How can a nanobody grip a surface that mixes exposed strands with a short helix? Strand edges offer backbone hydrogen bonds only to a well-aligned partner, while aromatic and aliphatic side chains need a close-fitting cover. The site on this STY0301 family protein from Gilliamella apicola poses both problems. Binding effects here come from computed structures, and neither the structures nor the effects have been measured.

Target sequence: MLNNTKKIILFFSLLLAIVSTNCQAQEQTSTPVVSCPATMSDGHSVYSFYTASLYDSPVWNGIELVPDIDNKDRLRWTLNSTINPYFVCSYNEGHSIVFHIKQASYCEVINTPKQARCMP

Starting nanobody: QVQLQESGGGLVQAGGSLRLSCAASGSISSNDDMGWYRQAPGKEREFVAGIDGDGTTYYADSVKGRFTISRDNAKNTVYLQMNSLKPEDTAVYYCAVNLIASGDTVTVTLSRAYYWGQGTQVTVSS

A model of the two together, with the target as the first chain:
């Protein structure tokens, strides 16, 4: 899990079961099916992740799906068996990575920090 | 870079058959999606058929039962077998490739995920 725990424990050897309450209660999280890399490189420049989009069936049809959650914190697409999802990670300067998603319940873009993933 | 070369177009009578081929070269793998679009004069380009890295096939309703897509991964070539051709199938047919990353892929340093061929003419006469 995360490496901040060691530092927190060092400073809070003094008291409260707040180790469990000073550590934010973390829900058990599954490993993402895919995550958009935060950066990509062409050997000369580094390009930052910008956003992601989800398509139904091969993107050659241009059928972009509308998120079912769209607020200041995130975009989310809930998946079902009628969708054949393709997840497109977009990077600065027009670069992209495309994943064909096979076993996921939802995909999302989280705005802070900016990242995108699909979860089982 | 991906280069696409279509072949197999031509003139055929209604009810006849044609087989299109598209050879892909460059940075392509068996994981990538391959397919066909077409554009008739005065109409928008439309999806015809696609095949993904798992071999799953996809067809436009207008061609289901008449067209068959297949691929030969050793040759990086996709084929479109077109049977029971109709005058309405007259169009320029374009090969397309969509580069698909694996779940834990180190990204290739290039550029675009989508590539198009220059097209091959299919003409179906009555």
């Amino acid at each position: 899990m995360l490496n901040n725990t060691k530092k927190i424990i060092l400073f809070f050897s003094l008291l409260l079961a707040i180790v469990s309450t000073n550590c934010q209660a973390q829900e058990q999280t599954s490993t993402p099916v895919v995550s958009c890399p935060a950066t990509m490189s062409d050997g000369h420049s580094v390009y930052s992740f910008y956003t992601a989009s989800l398509y139904d069936s091969p993107v050659w049809n241009g059928i972009e799906l509308v998120p079912d959650i769209d607020n200041k914190d995130r975009l989310r697409w809930t998946l079902n068996s009628t969708i054949n999802p393709y997840f497109v990670c977009s990077y600065n300067e027009g670069h992209s990575i495309v994943f064909h998603i096979k076993q996921a319940s939802y995909c999302e873009v989280i705005n802070t920090p900016k990242q995108a993933r699909c979860m089982p | 870079q991906v280069q696409l070369q279509e072949s197999g177009g031509g003139l055929v009578q209604a009810g006849g058959s044609l087989r299109l081929s598209c050879a892909a070269s460059g940075s392509i793998s068996s994981n990538d999606d391959m397919g066909w679009y077409r554009q008739a004069p005065g109409k928008e380009r439309e999806f015809v058929a696609g095949i993904d890295g798992d071999g799953t096939t996809y067809y436009a309703d207008s061609v289901k039962g008449r067209f068959t897509i297949s691929r030969d991964n050793a040759k990086n070539t996709v084929y479109l077998q077109m049977n029971s051709l109709k005058p309405e199938d007259t169009a320029v047919y374009y090969c397309a490739v969509n580069l698909i990353a694996s779940g834990d892929t180190v990204t290739v340093t290039l550029s675009r995920a989508y590539y198009w061929g220059q097209g091959t003419q299919v003409t179906v006469s009555s």

Numbering runs sequentially along each chain, without an antibody scheme. Every mutation is in the nanobody, and each design is built on and compared with the reference, the best design so far.

## Design 1

Asn31 in CDR1 has no steady target contact, and Asn98 in CDR3 rests against the target's Trp60. What happens when both become hydrophobic, in N31I + N98L?

Prediction: The design is expected to be a much weaker binder, and the start remains the reference. No reliable placement on the target emerges, so contacts cannot explain the result.

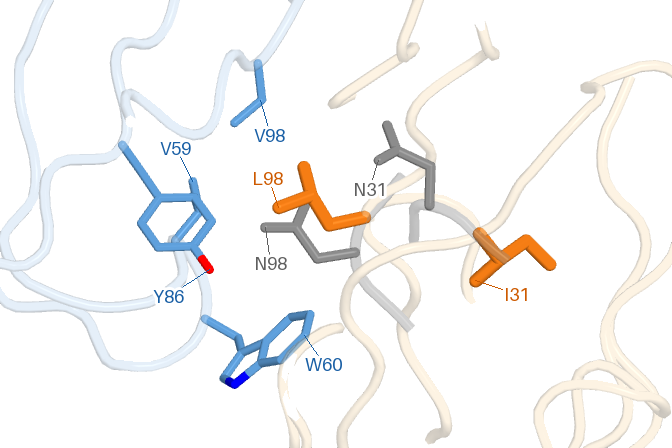
N31I + N98L near target Val59, Trp60, Tyr86 and Val98, with old side chains gray, new ones orange and target residues blue. These views use one predicted model apiece and draw its polar contacts as dashes; the discussion ignores those that don't recur across predictions.

## Design 2

In CDR3, Ala101 forms a backbone hydrogen bond with target Val98 and touches Phe99, while Thr109 grazes target Ser41, Asp42 and Gly43. How does A101Y + T109N fare?

Prediction: A much weaker binder is expected, with no trustworthy bound structure. A tyrosine ring may crowd the closely paired backbones, though T109N could also be responsible.

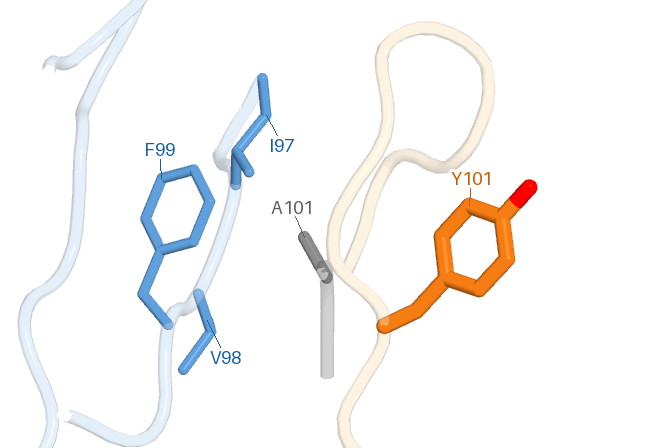
A101Y beside target Ile97, Val98 and Phe99.

## Design 3

Asn98 lies on target Trp60, and Ala113, also in CDR3, just reaches target Ser96 and Val98. What does N98L + A113L do?

Prediction: This design is expected to be a stronger binder and becomes the reference. Leu98 packs against target Val59 as well as Trp60, while Leu113 still only brushes its neighbors. Leucine plausibly suits this nonpolar helical patch better than an amide does, but neither mutation is tested alone.

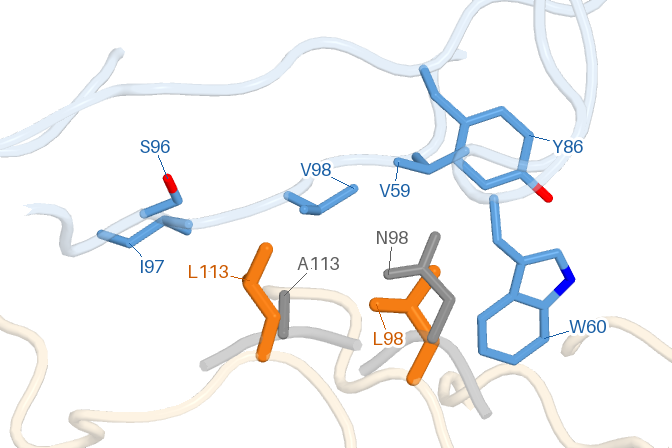
N98L + A113L among target Val59, Trp60, Tyr86, Ser96 and Val98.

## Design 4

In CDR3, Val97 lightly touches target Trp60, and Leu98 covers target Val59 and Trp60. How does the helix respond to V97Q + L98Y?

Prediction: The pair is expected to give a much weaker binder, whose position is uncertain. Tyrosine may be too bulky here, or glutamine may disturb the base of the loop.

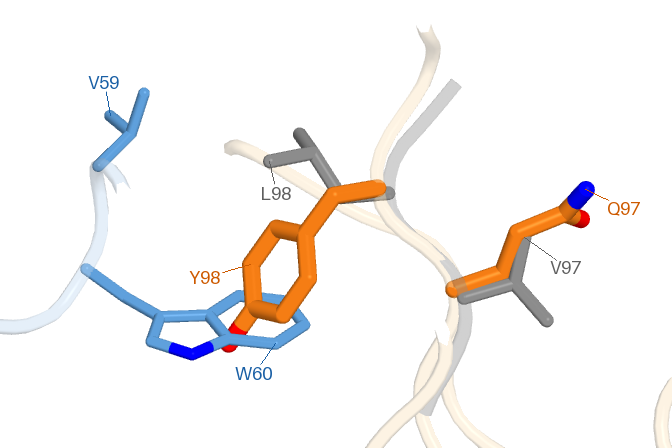
V97Q + L98Y overlaid on the reference pose, by target Val59 and Trp60.

## Design 5

Ile100 in CDR3 sits against target Tyr86 and Val98, and Ala101 pairs with the backbone of target Val98 and touches Phe99. What follows from I100N + A101Y?

Prediction: Expect a much weaker binder, without a dependable model of the complex. Asparagine gives up nonpolar surface, and tyrosine may not fit. Both designs containing Tyr101 fare badly, although each carries another mutation.

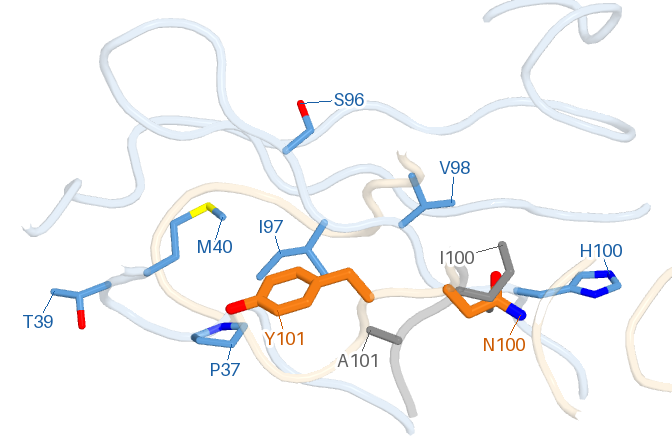
I100N + A101Y overlaid on the reference pose, near target Ile97, Val98 and His100.

## Design 6

Asp33 in CDR1 hydrogen-bonds to target Tyr86, and Ser111 in CDR3 makes a hydrogen bond involving backbone with target His95. What is the effect of D33S + S111E?

Prediction: The design is expected to be a much weaker binder, and its docking is unresolved. Serine may be too short to reach the tyrosine hydroxyl, or glutamate may bring unwelcome bulk and charge.

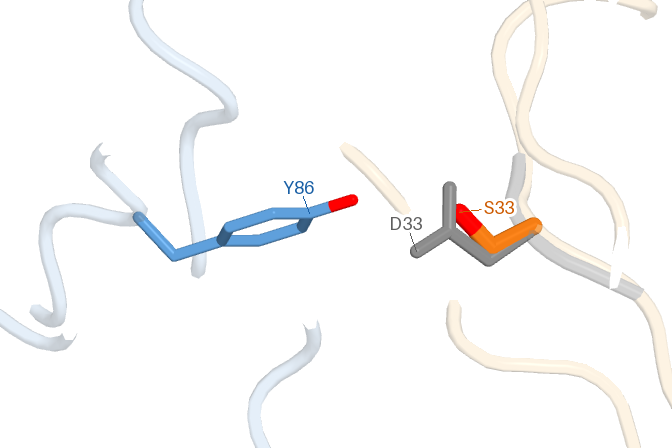
D33S overlaid on the reference pose, beside target Tyr86.

## Design 7

Leu99 and Gly103 in CDR3 make only glancing contact, with target Val98 and Phe99 respectively. What comes of L99K + G103L?

Prediction: A stronger binder is expected, and this becomes the reference. Lys99 remains marginal, but Leu103 packs against target Val34 and Phe99. Farther along CDR3, Val108 gains contact with target Pro37 and Leu110 with target Met40, suggesting that the whole loop settles differently. Either mutation could contribute.

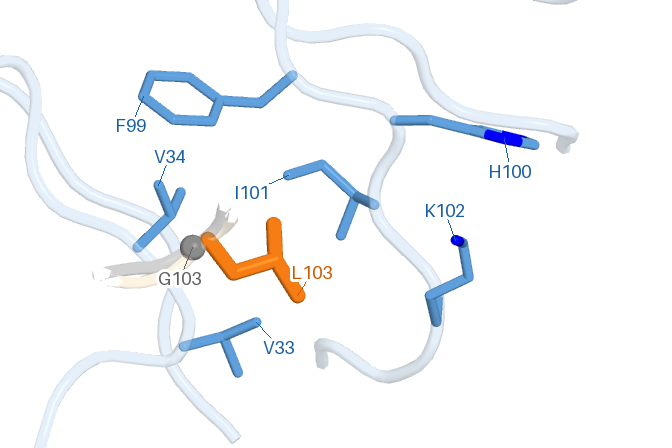
G103L near target Val33, Val34 and Phe99.

## Design 8

Val106 in CDR3 skims target Pro37. Does the extra carbon of V106I matter?

Prediction: The design is expected to be a comparable binder, so the reference stays. Ile106 also just skims the proline, probably too peripheral to bury much surface. The nanobody's Ala96 and Tyr114 lose their packing with target Trp60, at no evident net cost.

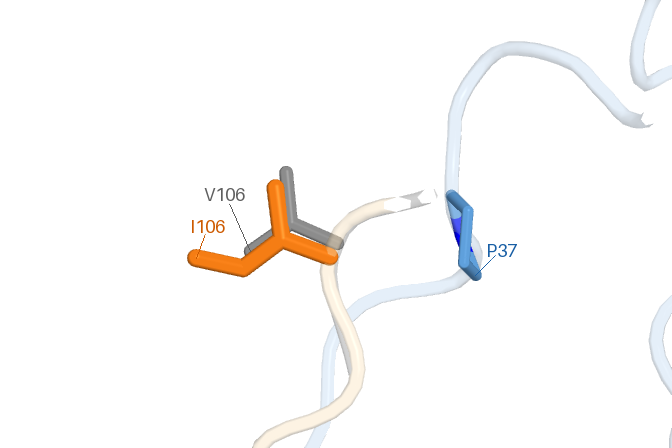
V106I beside target Pro37.

## Design 9

Thr56 in CDR2 makes no lasting contact with the target. What does T56I change?

Prediction: Expected binding is about the same, and the mutation is not kept. Ile56 also stays clear of the target, which likely explains the indifference. Target Trp60 gains packing from the nanobody's Asp33 and loses it from Ala96.

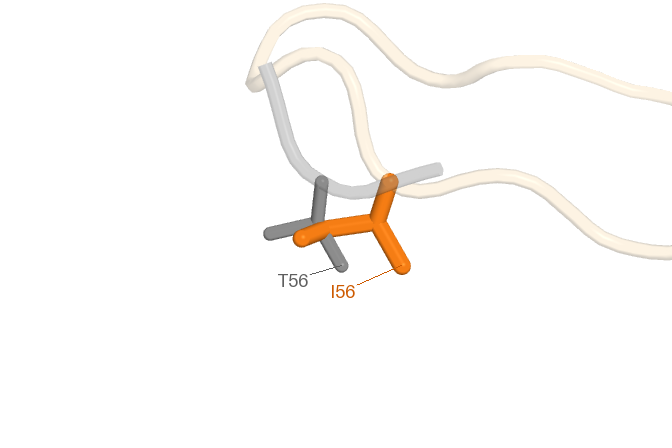
T56I, with no target residue near enough to show.

## Design 10

Leu103 nestles against target Val34 and Phe99. What happens when L103A shortens it?

Prediction: An equally good binder, roughly, is expected, and the reference keeps leucine. Ala103 only grazes target Val33, Val34 and Phe99, so leucine's packing seems dispensable. The gain in design 7 may instead come from Lys99, or from replacing a flexible glycine.

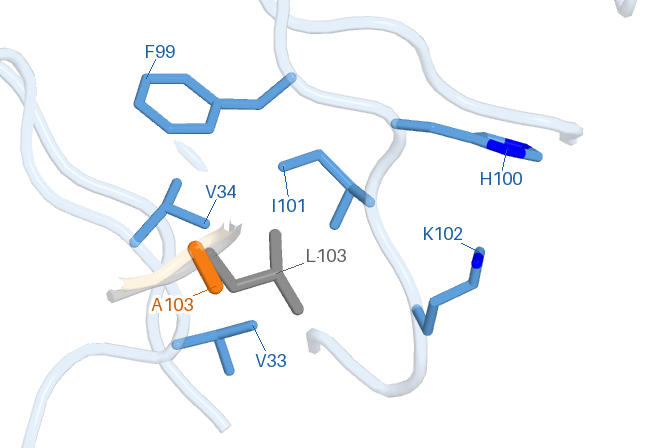
L103A near target Val33, Val34 and Phe99.

## Design 11

Val108 contacts target Pro37, Met40 and Ile97 and forms a backbone hydrogen bond with target Ser41. Leu113 now rests on target Ser96 and Val98. How does V108Y + L113I compare?

Prediction: It is expected to be a much weaker binder, with no credible bound arrangement. Tyrosine could overfill valine's space and break the backbone pairing, though isoleucine's different branching might also matter.

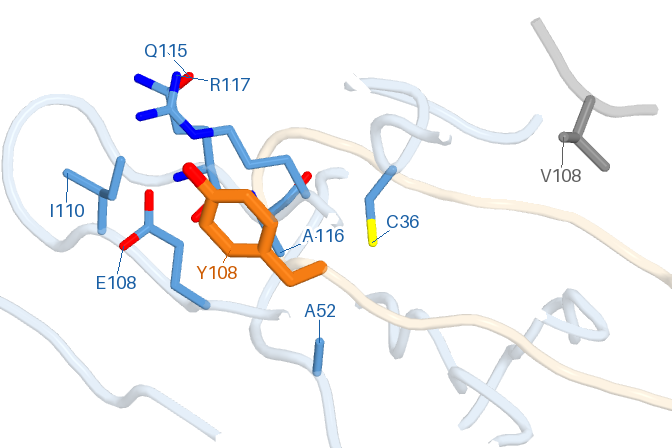
V108Y overlaid on the reference pose, near target Cys36, Ala52, Ile110 and Arg117.

## Design 12

Asn31 still has no steady partner on the target. What does N31I do by itself?

Prediction: The design is expected to be a stronger binder and takes over as the reference. Ile31 has no steady contact either, so the contacts leave the gain unexplained. Design 1 combined this mutation with N98L, which is also present here, so the effect apparently depends on the rest of the sequence.

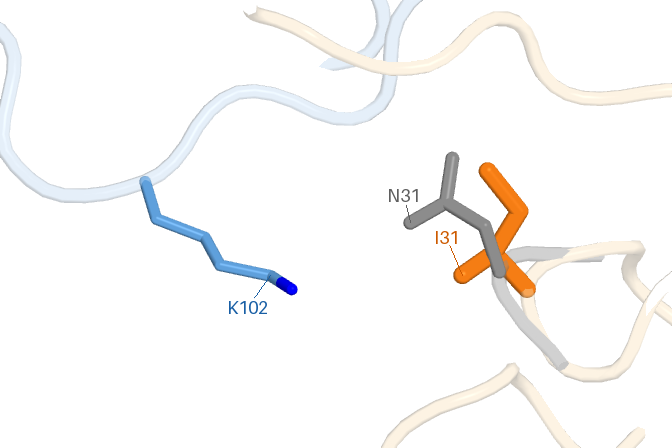
N31I with target Lys102.

## Design 13

Thr105 in CDR3 has no persistent target contact. What happens when T105D puts a charge there?

Prediction: A weaker binder is expected, and threonine stays. Asp105 finds no partner, and the backbone hydrogen bond between the nanobody's Val108 and target Ser41 disappears. Aspartate may shift the loop enough to spoil that pairing.

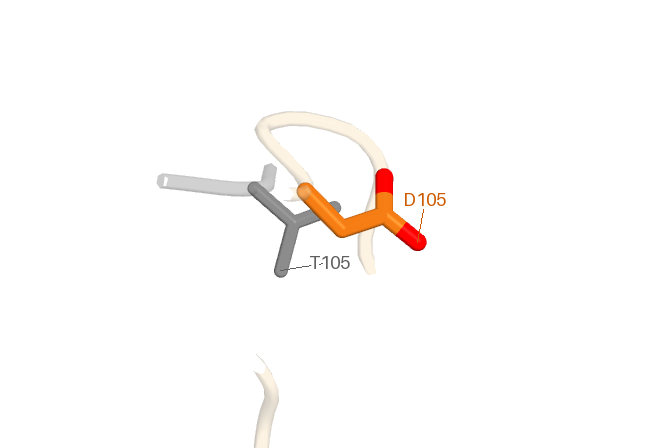
T105D, with no target residue close enough to draw.

## Design 14

Lys99 brushes target Val98, and Leu103 leans on target Val34 and Phe99. With Ile31 in place, what does the reversion K99L + L103G do?

Prediction: This is expected to be a much weaker binder, and no convincing complex forms in the model. The result agrees with design 7. Since alanine is tolerated at 103, the likely cause is glycine's flexibility, the loss of Lys99, or both.

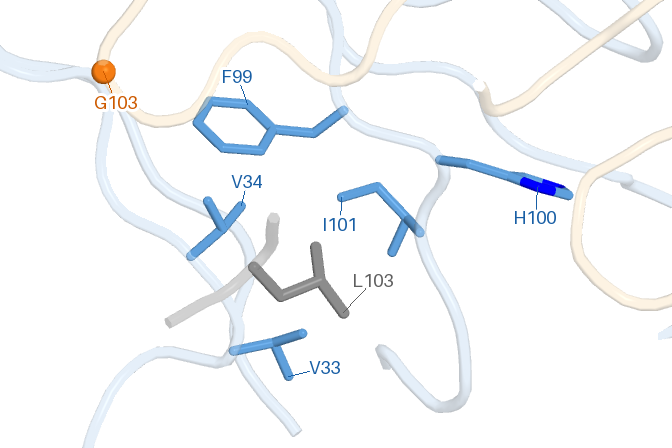
L103G overlaid on the reference pose, near target Val33, Val34 and Phe99.

## Design 15

Neither Val106 nor Thr107 in CDR3 holds a steady target contact in the current reference. What results from V106K + T107H?

Prediction: The design is expected to be a much weaker binder, with its placement in doubt. Lost contacts offer no explanation. Replacing two beta-branched residues, which favor an extended backbone, may unsettle the stretch leading to Val108.

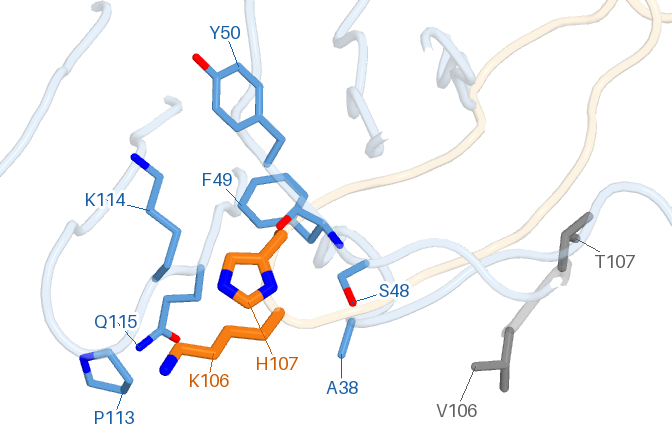
V106K + T107H overlaid on the reference pose, near target Ala38, Phe49, Tyr50 and Lys114.

## What the target asks of a binder

The best design is design 12, carrying N31I + N98L + L99K + G103L + A113L. It is expected to be a much stronger binder than the start, and its interface is modelled with confidence.

Final nanobody: QVQLQESGGGLVQAGGSLRLSCAASGSISSIDDMGWYRQAPGKEREFVAGIDGDGTTYYADSVKGRFTISRDNAKNTVYLQMNSLKPEDTAVYYCAVLKIASLDTVTVTLSRLYYWGQGTQVTVSS

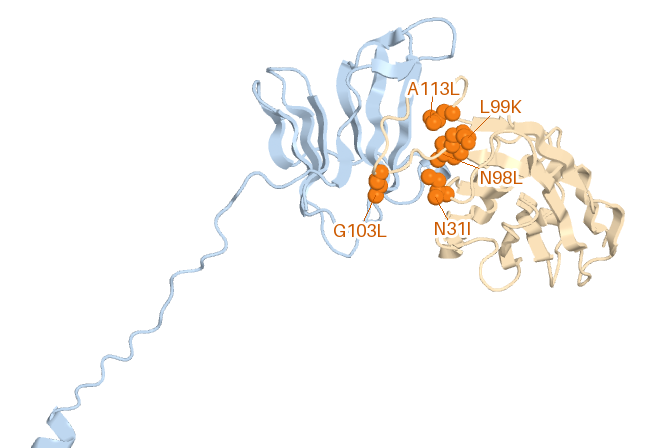
The final complex, with the target pale blue, the nanobody pale orange and the mutated side chains as orange spheres.

The predictions favor a hydrophobic cover for the target's helix. The nanobody's Leu98 lies on target Val59 and Trp60, and Ala96 and framework residues Tyr37 and Phe47 also gather around that tryptophan, with Tyr37 hydrogen-bonding to its backbone.

Along the strands, they favor backbone pairing by aliphatic residues. The nanobody's Ala101 pairs with target Val98, and Val108 and Leu110 with target Ser41, while Ile100 and Leu113 pack on target Val98. Position 103 accepts leucine or alanine in the presence of Lys99, and Ile31 helps in this background without a steady contact.

Polar contacts complete the modelled interface: nanobody Asp33 with target Tyr86, Asp54 with target Lys102, and Tyr58 with target Asn84. None is tested in isolation.

The predictions disfavor aspartate at 105 and the return of Leu99 with Gly103. They also warn against tyrosine at 98, 101 or 108 and polar replacements at 100 or 106, as well as D33S + S111E, though all that evidence comes from paired mutations. Even CDR3 positions that make no contact deserve care, since they may hold the pairing backbone in place.